Mutating a nanobody against a DUF3263 domain-containing protein

The target is a DUF3263 domain-containing protein from Actinomycetes.

Target sequence: MRRCHVDGAREPTSPGSGETPQLAERDTAILAFEGRWWRSPGAKEEAIRLEFSLSAARYYQLLAVLIDSPLALAYDPMLVKRLQRMREARAVARAGRSLTLRD

Starting nanobody, numbered sequentially along the chain: EVQLVESGGGLVQAGGSLRLSCAASGFTVSSLFMDWYRQAPGKQRVVVASIDTDGSTWYSNSVKGRFTISRDNAKNTVYLQMNSLKPEDTAVYYCAALDLGGGGGSLEYWGQGTQVTVSS

Co-folded model of the target and the binder:
Amino acid sequence: MRRCHVDGAREPTSPGSGETPQLAERDTAILAFEGRWWRSPGAKEEAIRLEFSLSAARYYQLLAVLIDSPLALAYDPMLVKRLQRMREARAVARAGRSLTLRD
Amino acid sequence: EVQLVESGGGLVQAGGSLRLSCAASGFTVSSLFMDWYRQAPGKQRVVVASIDTDGSTWYSNSVKGRFTISRDNAKNTVYLQMNSLKPEDTAVYYCAALDLGGGGGSLEYWGQGTQVTVSS
């Protein structure tokens, strides 16, 4: 488990209650959730409801912001790059749906 | 048709090594995202390693530094080199190919899985 620490050289620590400029616990859970396999879109959406208490629409809105977050990139650069590449490829496929050119 | 066939699983002692192979047919392994997933008893199937079309790799924190994904384009095969194996690595390992830009067909292709058992 990752500690949310940011110091002047590495990870500065916030005073008082221990808040830091780190990914929220929900954000790290969302990233971990994206590494899991789902049998169907419906199964994933049900799990989103149960684990996050979010609608699918709200979940994907949060994920879209998270994928572009500098904190998420710093947390797990390879995972975030994988998710960005998947989003880009999916968007290109949607735009070219009447064309079958996907190489 | 697209096919993925895993091999190389087996029983190994903790601290040992195995190399899994995923032989692909019906597509070129460098043209799709290639993943290794695993499913331990009673747990969900999760991705542990990925190799992108440009050769960039990703690893889950649980295997980073111990596992290496690679591919051999001449043999059209993806590998998972597993070193420093632990009992918690015991799982069925699956090779998957993701066709993220396919026109209306299936976007995921899966192998049958290969069992890896790590004894203490």

All structures and mutation effects here come from computational prediction, not from measurement.

The first candidate combines F33->Y in CDR1 with G101->D in CDR3, and its predicted affinity is lower than that of the starting design, which stays as the template (the best design so far). In the template, F33 grazes the target's R82, R85 and M86, and G101 just reaches the target's A93. The candidate cannot be placed on the target with confidence, so it is unclear whether the added hydroxyl or the added charge is responsible.

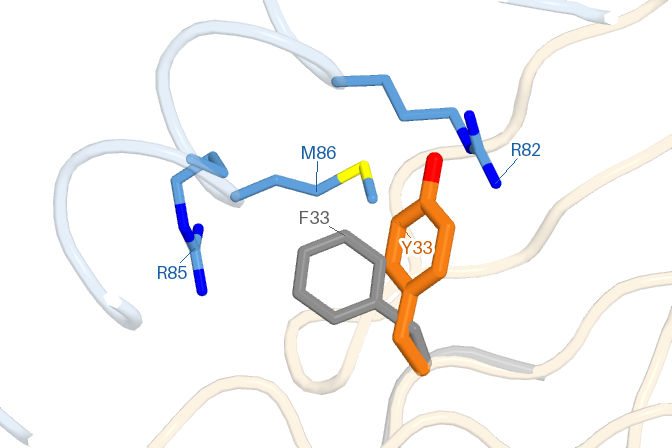
F33->Y laid onto the template's pose, with the old side chain gray, the new one orange and target R82, R85 and M86 blue. Here and below, any dashes link polar atoms that lie close in one sampled model; the text follows the consensus of the predictions, so the two can differ.

The mutation D52->Y, in CDR2, lowers predicted affinity. The aspartate forms a salt bridge with R85, on a target helix. No reliable pose emerges for the tyrosine, but a bulky neutral ring cannot replace that charge pairing, which probably accounts for the loss.

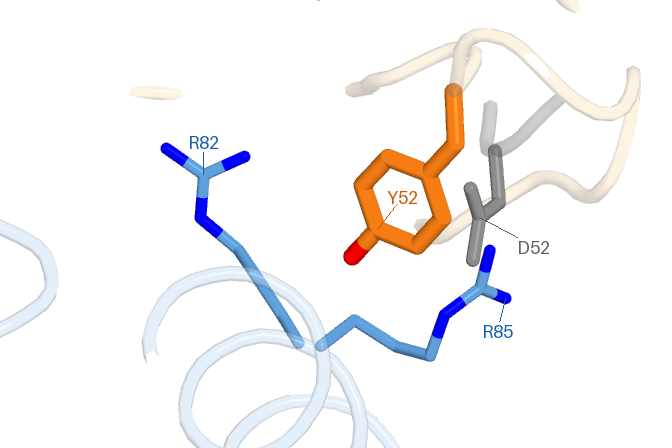
D52->Y beside target R82 and R85.

With L100->R in CDR3, predicted affinity is lower. The leucine rests against the target's M86 and A89, while the arginine's placement is uncertain. A positive charge may be poorly suited to this nonpolar patch, which is flanked by the target's own R85 and R90.

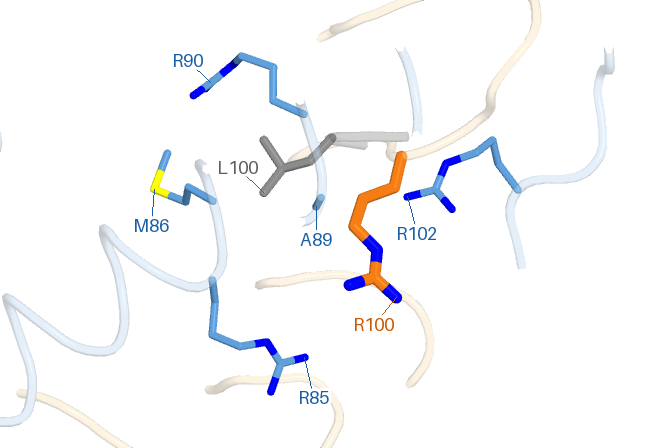
L100->R laid onto the template's pose, near target R85, M86, A89 and R90.

Pairing D35->Q in CDR1 with T57->V in CDR2 gives lower predicted affinity. The template's D35 makes a salt bridge with target R82, whereas T57 only brushes target M78. Removing the charge is the likelier cause, although the mutations come together and the new complex is too uncertain to inspect.

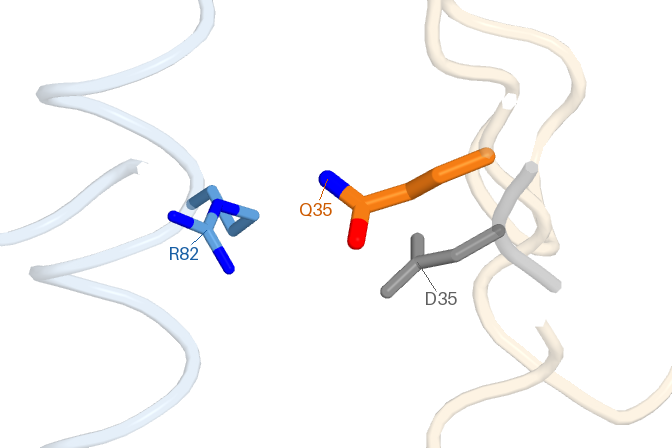
D35->Q beside target R82.

Next comes F33->A, for which predicted affinity falls. Alanine removes the ring that lightly touches the target's R82, R85 and M86, and no dependable pose results. The phenylalanine may matter more than its slight contacts suggest.

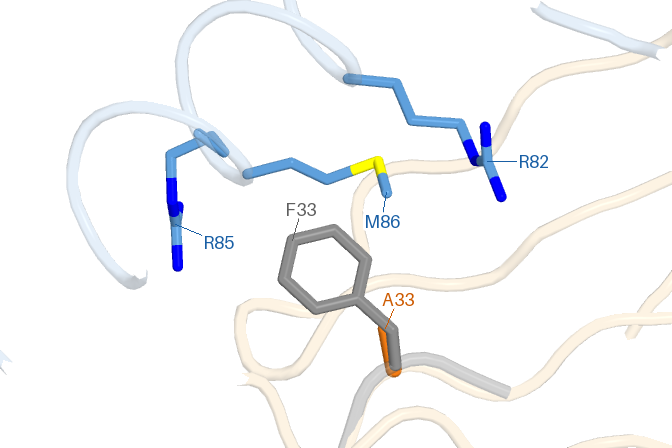
F33->A laid onto the template's pose, with target R82, R85 and M86.

At the same position, F33->I also has lower predicted affinity, again with an uncertain pose. Isoleucine is hydrophobic, but branched where phenylalanine is flat. Taken with the alanine result, this suggests that the ring's size and shape count beside the target helix.

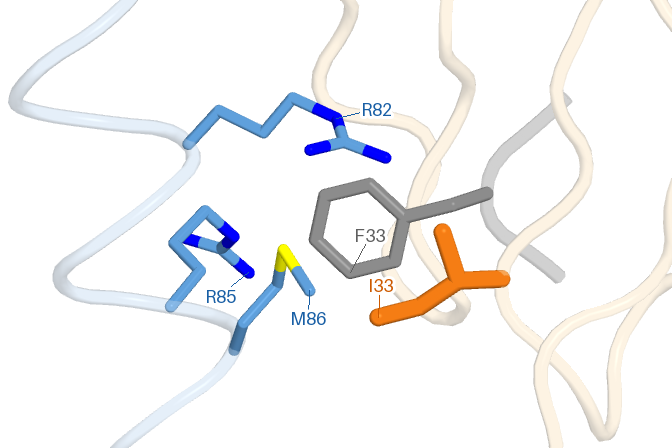
F33->I next to target R82, R85 and M86.

A candidate with L100->M, G101->E and E108->Y, all in CDR3, comes out lower in predicted affinity. In the template, L100 lies on target M86 and A89, while G101 and E108 skim target A93 and W37, respectively. Without a trustworthy model of the new contacts, the loss cannot be assigned to any one mutation.

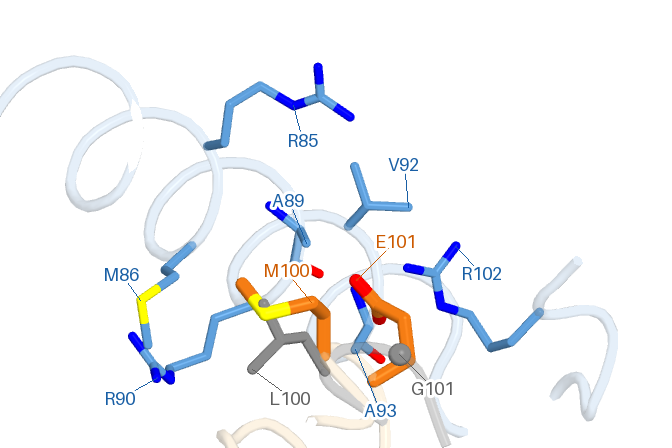
L100->M and G101->E laid onto the template's pose, near target M86, A89, R90 and A93.

Together, D52->F, L100->W and G101->D lower predicted affinity. Phenylalanine cannot keep the salt bridge to target R85, and the other mutations put larger side chains near target M86, A89 and A93. The pose is unresolved. The result agrees with D52->Y, though the CDR3 mutations may contribute too.

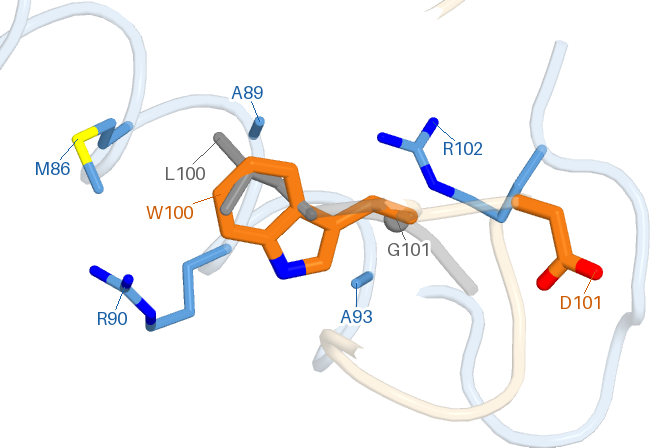
L100->W and G101->D laid onto the template's pose, near target M86, A89, R90 and A93.

For W58->I, in CDR2, predicted affinity is lower. The tryptophan hydrogen-bonds to target D76 and lies against target M78 and L79. Isoleucine offers neither a side-chain hydrogen bond nor a broad aromatic face, a plausible explanation even though its own contacts cannot be established.

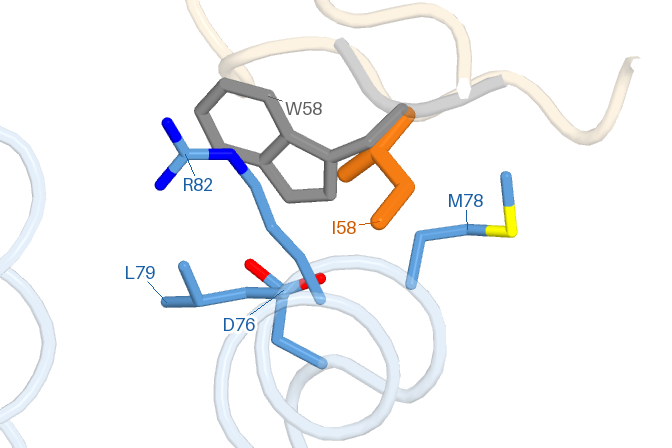
W58->I laid onto the template's pose, among target D76, M78, L79 and R82.

Combining W58->R with E108->W reduces predicted affinity and leaves the pose in doubt. Arginine can donate hydrogen bonds, but it gives up the ring and brings a positive charge close to the target's K81 and R82. That may be unfavorable, though the effect of a tryptophan at nanobody position 108 cannot be separated out.

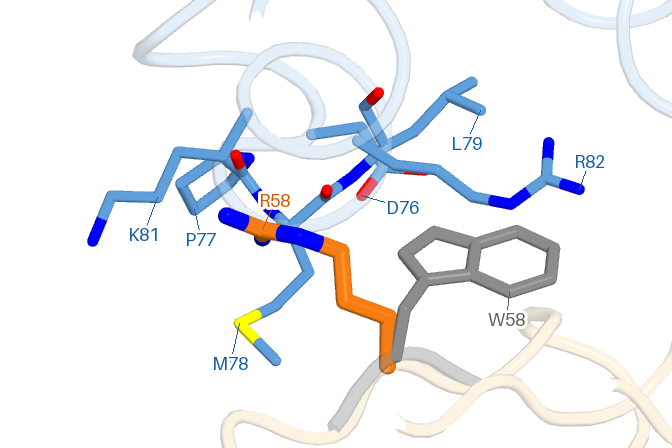
W58->R laid onto the template's pose, near target D76, M78, K81 and R82.

The CDR2 mutation Y59->W raises predicted affinity. The tyrosine has no lasting contact with the target, whereas the larger tryptophan just reaches target M78. Elsewhere, the nanobody's E108 gains a hydrogen bond to target W37. Methionine sits well against aromatic rings, but this touch is so light that some of the benefit may be indirect. This candidate becomes the template.

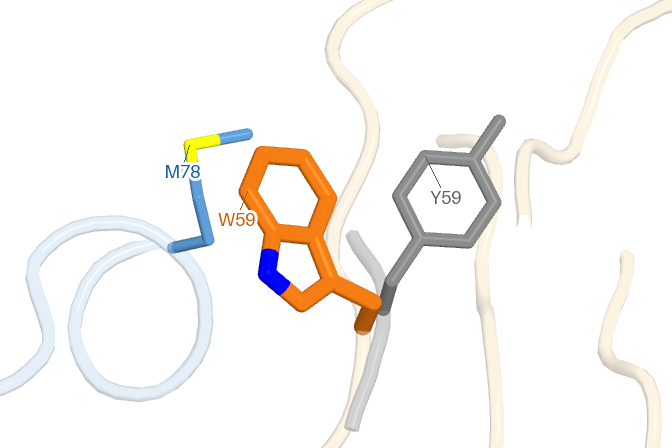
Y59->W beside target M78.

With T57->F, L100->V and E108->N, predicted affinity is essentially unchanged. Neither residue at position 57 engages the target steadily, and valine covers target M86 and A89 as leucine does. N108 trades the glutamate's hydrogen bond to target W37 for one to the backbone of target W38. The nanobody's F33 and L98 gain packing on target A89 and M86, while its Q44 loses packing on W38. These exchanges may roughly cancel, and the template is kept.

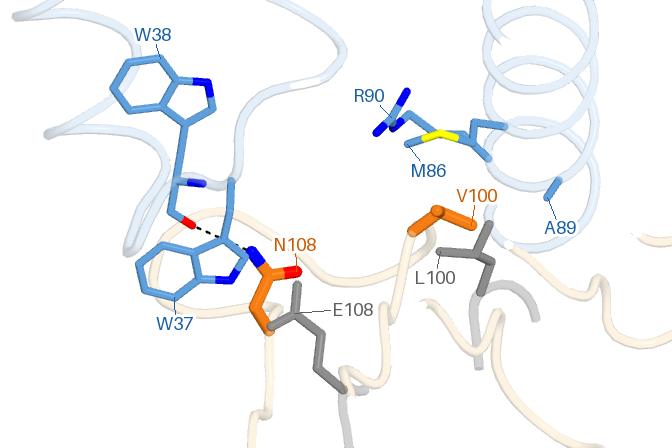
L100->V and E108->N with target W37, W38, M86 and A89.

The pair S50->E and W58->V, both in CDR2, makes predicted affinity far lower. In the template, S50 hydrogen-bonds to target R82 and W58 leans on target M78. Glutamate might seem a good partner for arginine, but the candidate has no reliable pose to show such a pairing. Losing the ring at position 58 probably contributes, as W58->I suggests.

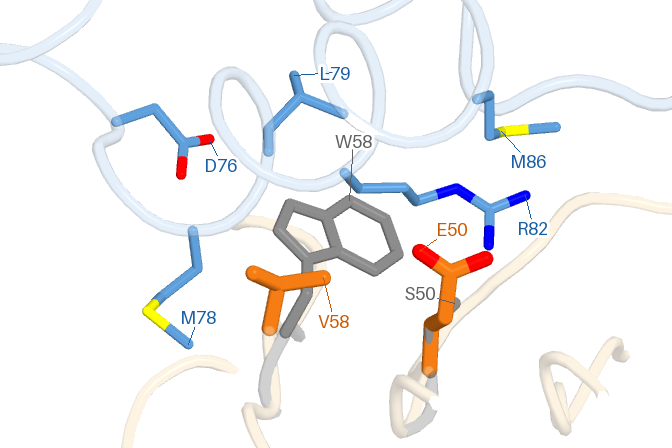
W58->V and S50->E laid onto the template's pose, near target D76, M78, L79 and R82.

On its own, E108->D yields lower predicted affinity. Aspartate keeps the charge but is one carbon shorter, and the hydrogen bond to target W37 disappears, as does the packing of nanobody Q44 on target W38. The contacts alone do not establish whether either loss causes the drop.

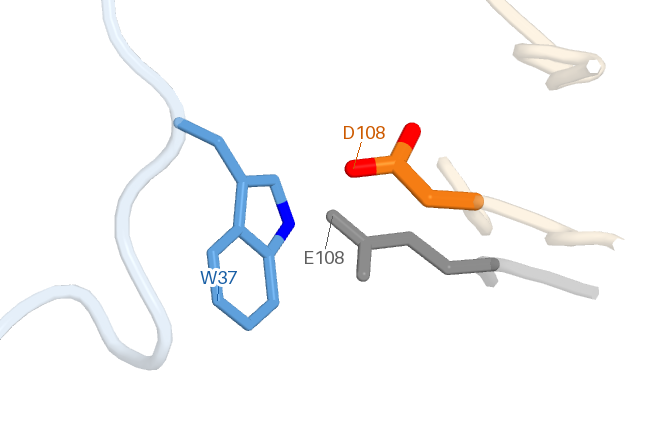
E108->D beside target W37.

When D54->E, L100->Y and E108->K are made together, predicted affinity is far higher. The mutated residues' own contacts do not explain this. E54 only grazes target R85, where D54 has a salt bridge. Y100 rests on target A89 but gives up M86, and K108 has no steady partner in place of the hydrogen bond to target W37, so that bond is evidently dispensable.

The gain may instead come from the way the rest of the interface settles. Nanobody F33 now packs against target A89, and nanobody Y94 and A96 close in on target W37, while nanobody Q44 and V46 lose their packing on target W38 and R36. No single mutation can take the credit, and all three enter the template.

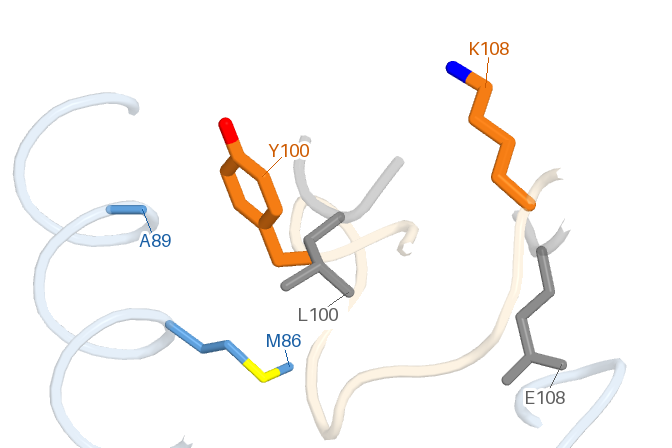
L100->Y and E108->K, with the old nanobody laid onto the new pose and target M86 and A89 drawn.

Adding W58->Y and G101->T sends predicted affinity far higher. Tyrosine lies against target M78, K81, R82 and R85, just as tryptophan does in the current template, and T101 lightly touches target A93, where glycine has no stable contact. Nanobody D52 gains packing on target R85 and nanobody T53 gains a hydrogen bond to it, though nanobody L107 stops packing on target W38. Unlike isoleucine, arginine or valine, tyrosine preserves an aromatic face, and its smaller ring may let CDR2 settle around R85. T101 could also contribute, and both mutations are carried forward.

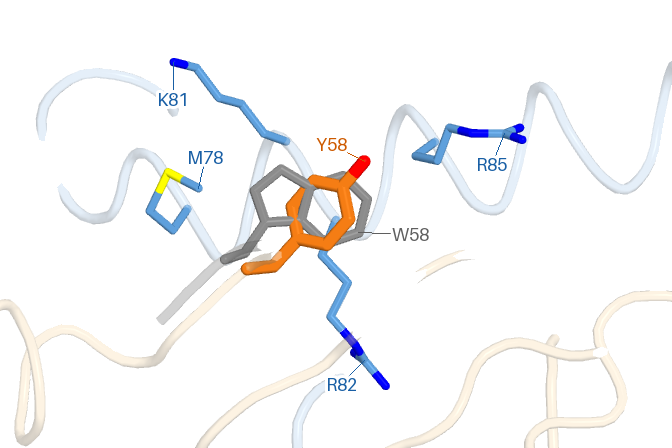
W58->Y among target M78, K81, R82 and R85.

On this template, D52->W gives far lower predicted affinity. The tryptophan spreads over target K81, R82 and R85, and nanobody S50 gains a hydrogen bond to R82. However, the salt bridge to R85 is gone, along with the hydrogen bond from nanobody T53. As with tyrosine and phenylalanine here, an aromatic surface appears to be a poor exchange for a small acid facing an arginine.

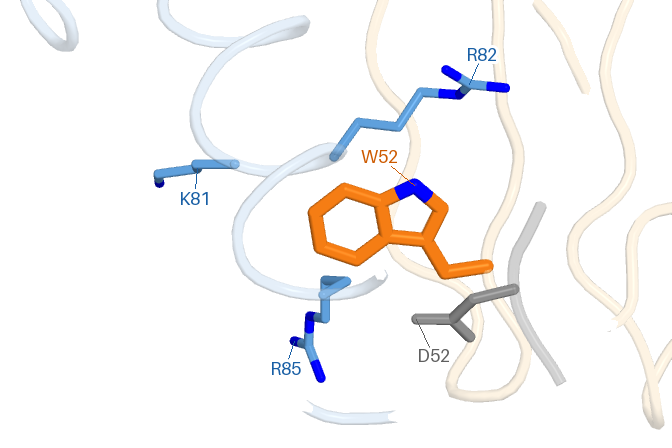
D52->W with target K81, R82 and R85.

A candidate carrying D35->Y and T57->M drops sharply in predicted affinity, and its placement on the target is uncertain. The template's D35 pairs with target R82, while T57 makes only glancing contact with target M78. Replacing the acid with a large neutral ring is therefore the more likely cause.

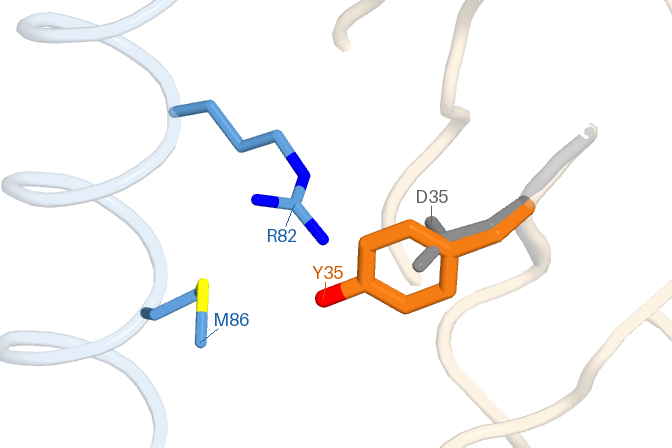
D35->Y laid onto the template's pose, near target R82 and M86.

With D35->N and W59->V, predicted affinity is much lower. N35 loses the salt bridge to target R82, V59 loses the tryptophan's packing on target M78, and neither finds a steady new partner. The whole pose shifts: nanobody V47 comes off R82, and target R85 loses its packing with nanobody D52 and its hydrogen bond with T53. Asparagine is nearly the size of aspartate, which points to the importance of charge, although the missing tryptophan may share the blame.

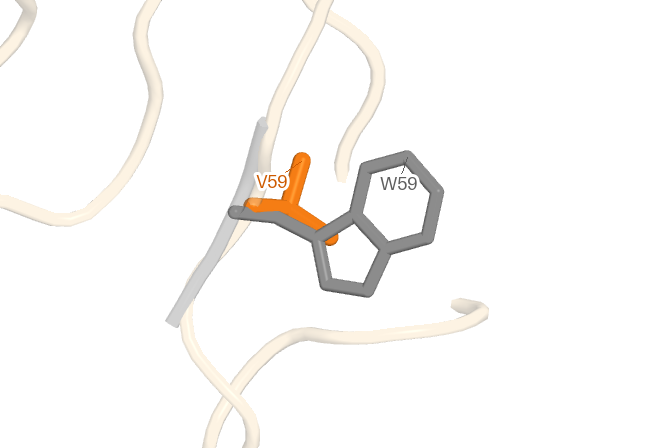
W59->V, with the old nanobody laid onto the new pose.

The best design overall carries D54->E, W58->Y, Y59->W, L100->Y, G101->T and E108->K. Its predicted affinity is far higher than that of the starting nanobody, and its interface is modelled with confidence.

Final sequence: EVQLVESGGGLVQAGGSLRLSCAASGFTVSSLFMDWYRQAPGKQRVVVASIDTEGSTYWSNSVKGRFTISRDNAKNTVYLQMNSLKPEDTAVYYCAALDYTGGGGSLKYWGQGTQVTVSS

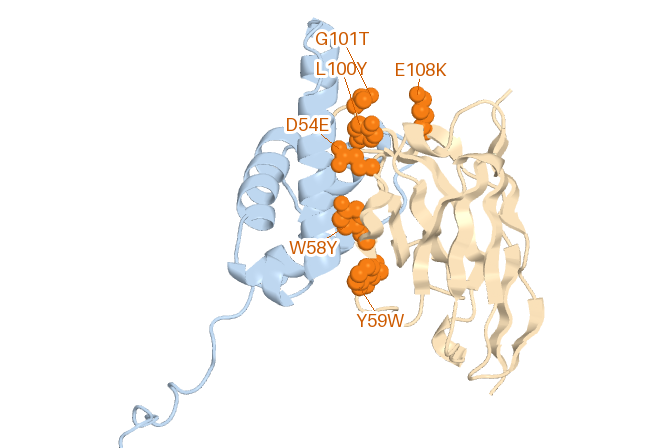
The final complex, with the target pale blue, the nanobody pale orange and the side chains that differ from the start as orange spheres.

The predictions favor a binder that meets the target's helical arginines with acids. In the final model, nanobody D35 pairs with target R82, while nanobody D52 and E54 form salt bridges with target R85, supported by a hydrogen bond from T53. Aspartate is the residue to keep at 35 and 52, since every candidate replacing either has lower predicted affinity, although only position 52 is tested alone. Position 54 accepts either acid.

Around these charges, the predictions favor aromatic side chains on the nanobody: F33 against target R85, M86 and A89, Y58 across target M78, K81, R82 and R85, and W59 on target M78. Position 100 suits an uncharged residue that can cover target A89. The best design has tyrosine there, also reaching target R90, though it arrives with other mutations.

The target's loop around W37 is held largely by the nanobody's framework. Nanobody Y37, R45, Y94 and W110 surround that tryptophan, helped by A96 and L107 of CDR3, and the backbones of nanobody V47, R45 and L107 hydrogen-bond to those of target G35, W37 and W38. These nanobody positions are never mutated, so the case for keeping them rests on the modelled structure. The predictions argue against small or branched aliphatic residues at 33 and 58, arginine at 100, and giving up the salt bridges at 35 or 52 for extra bulk.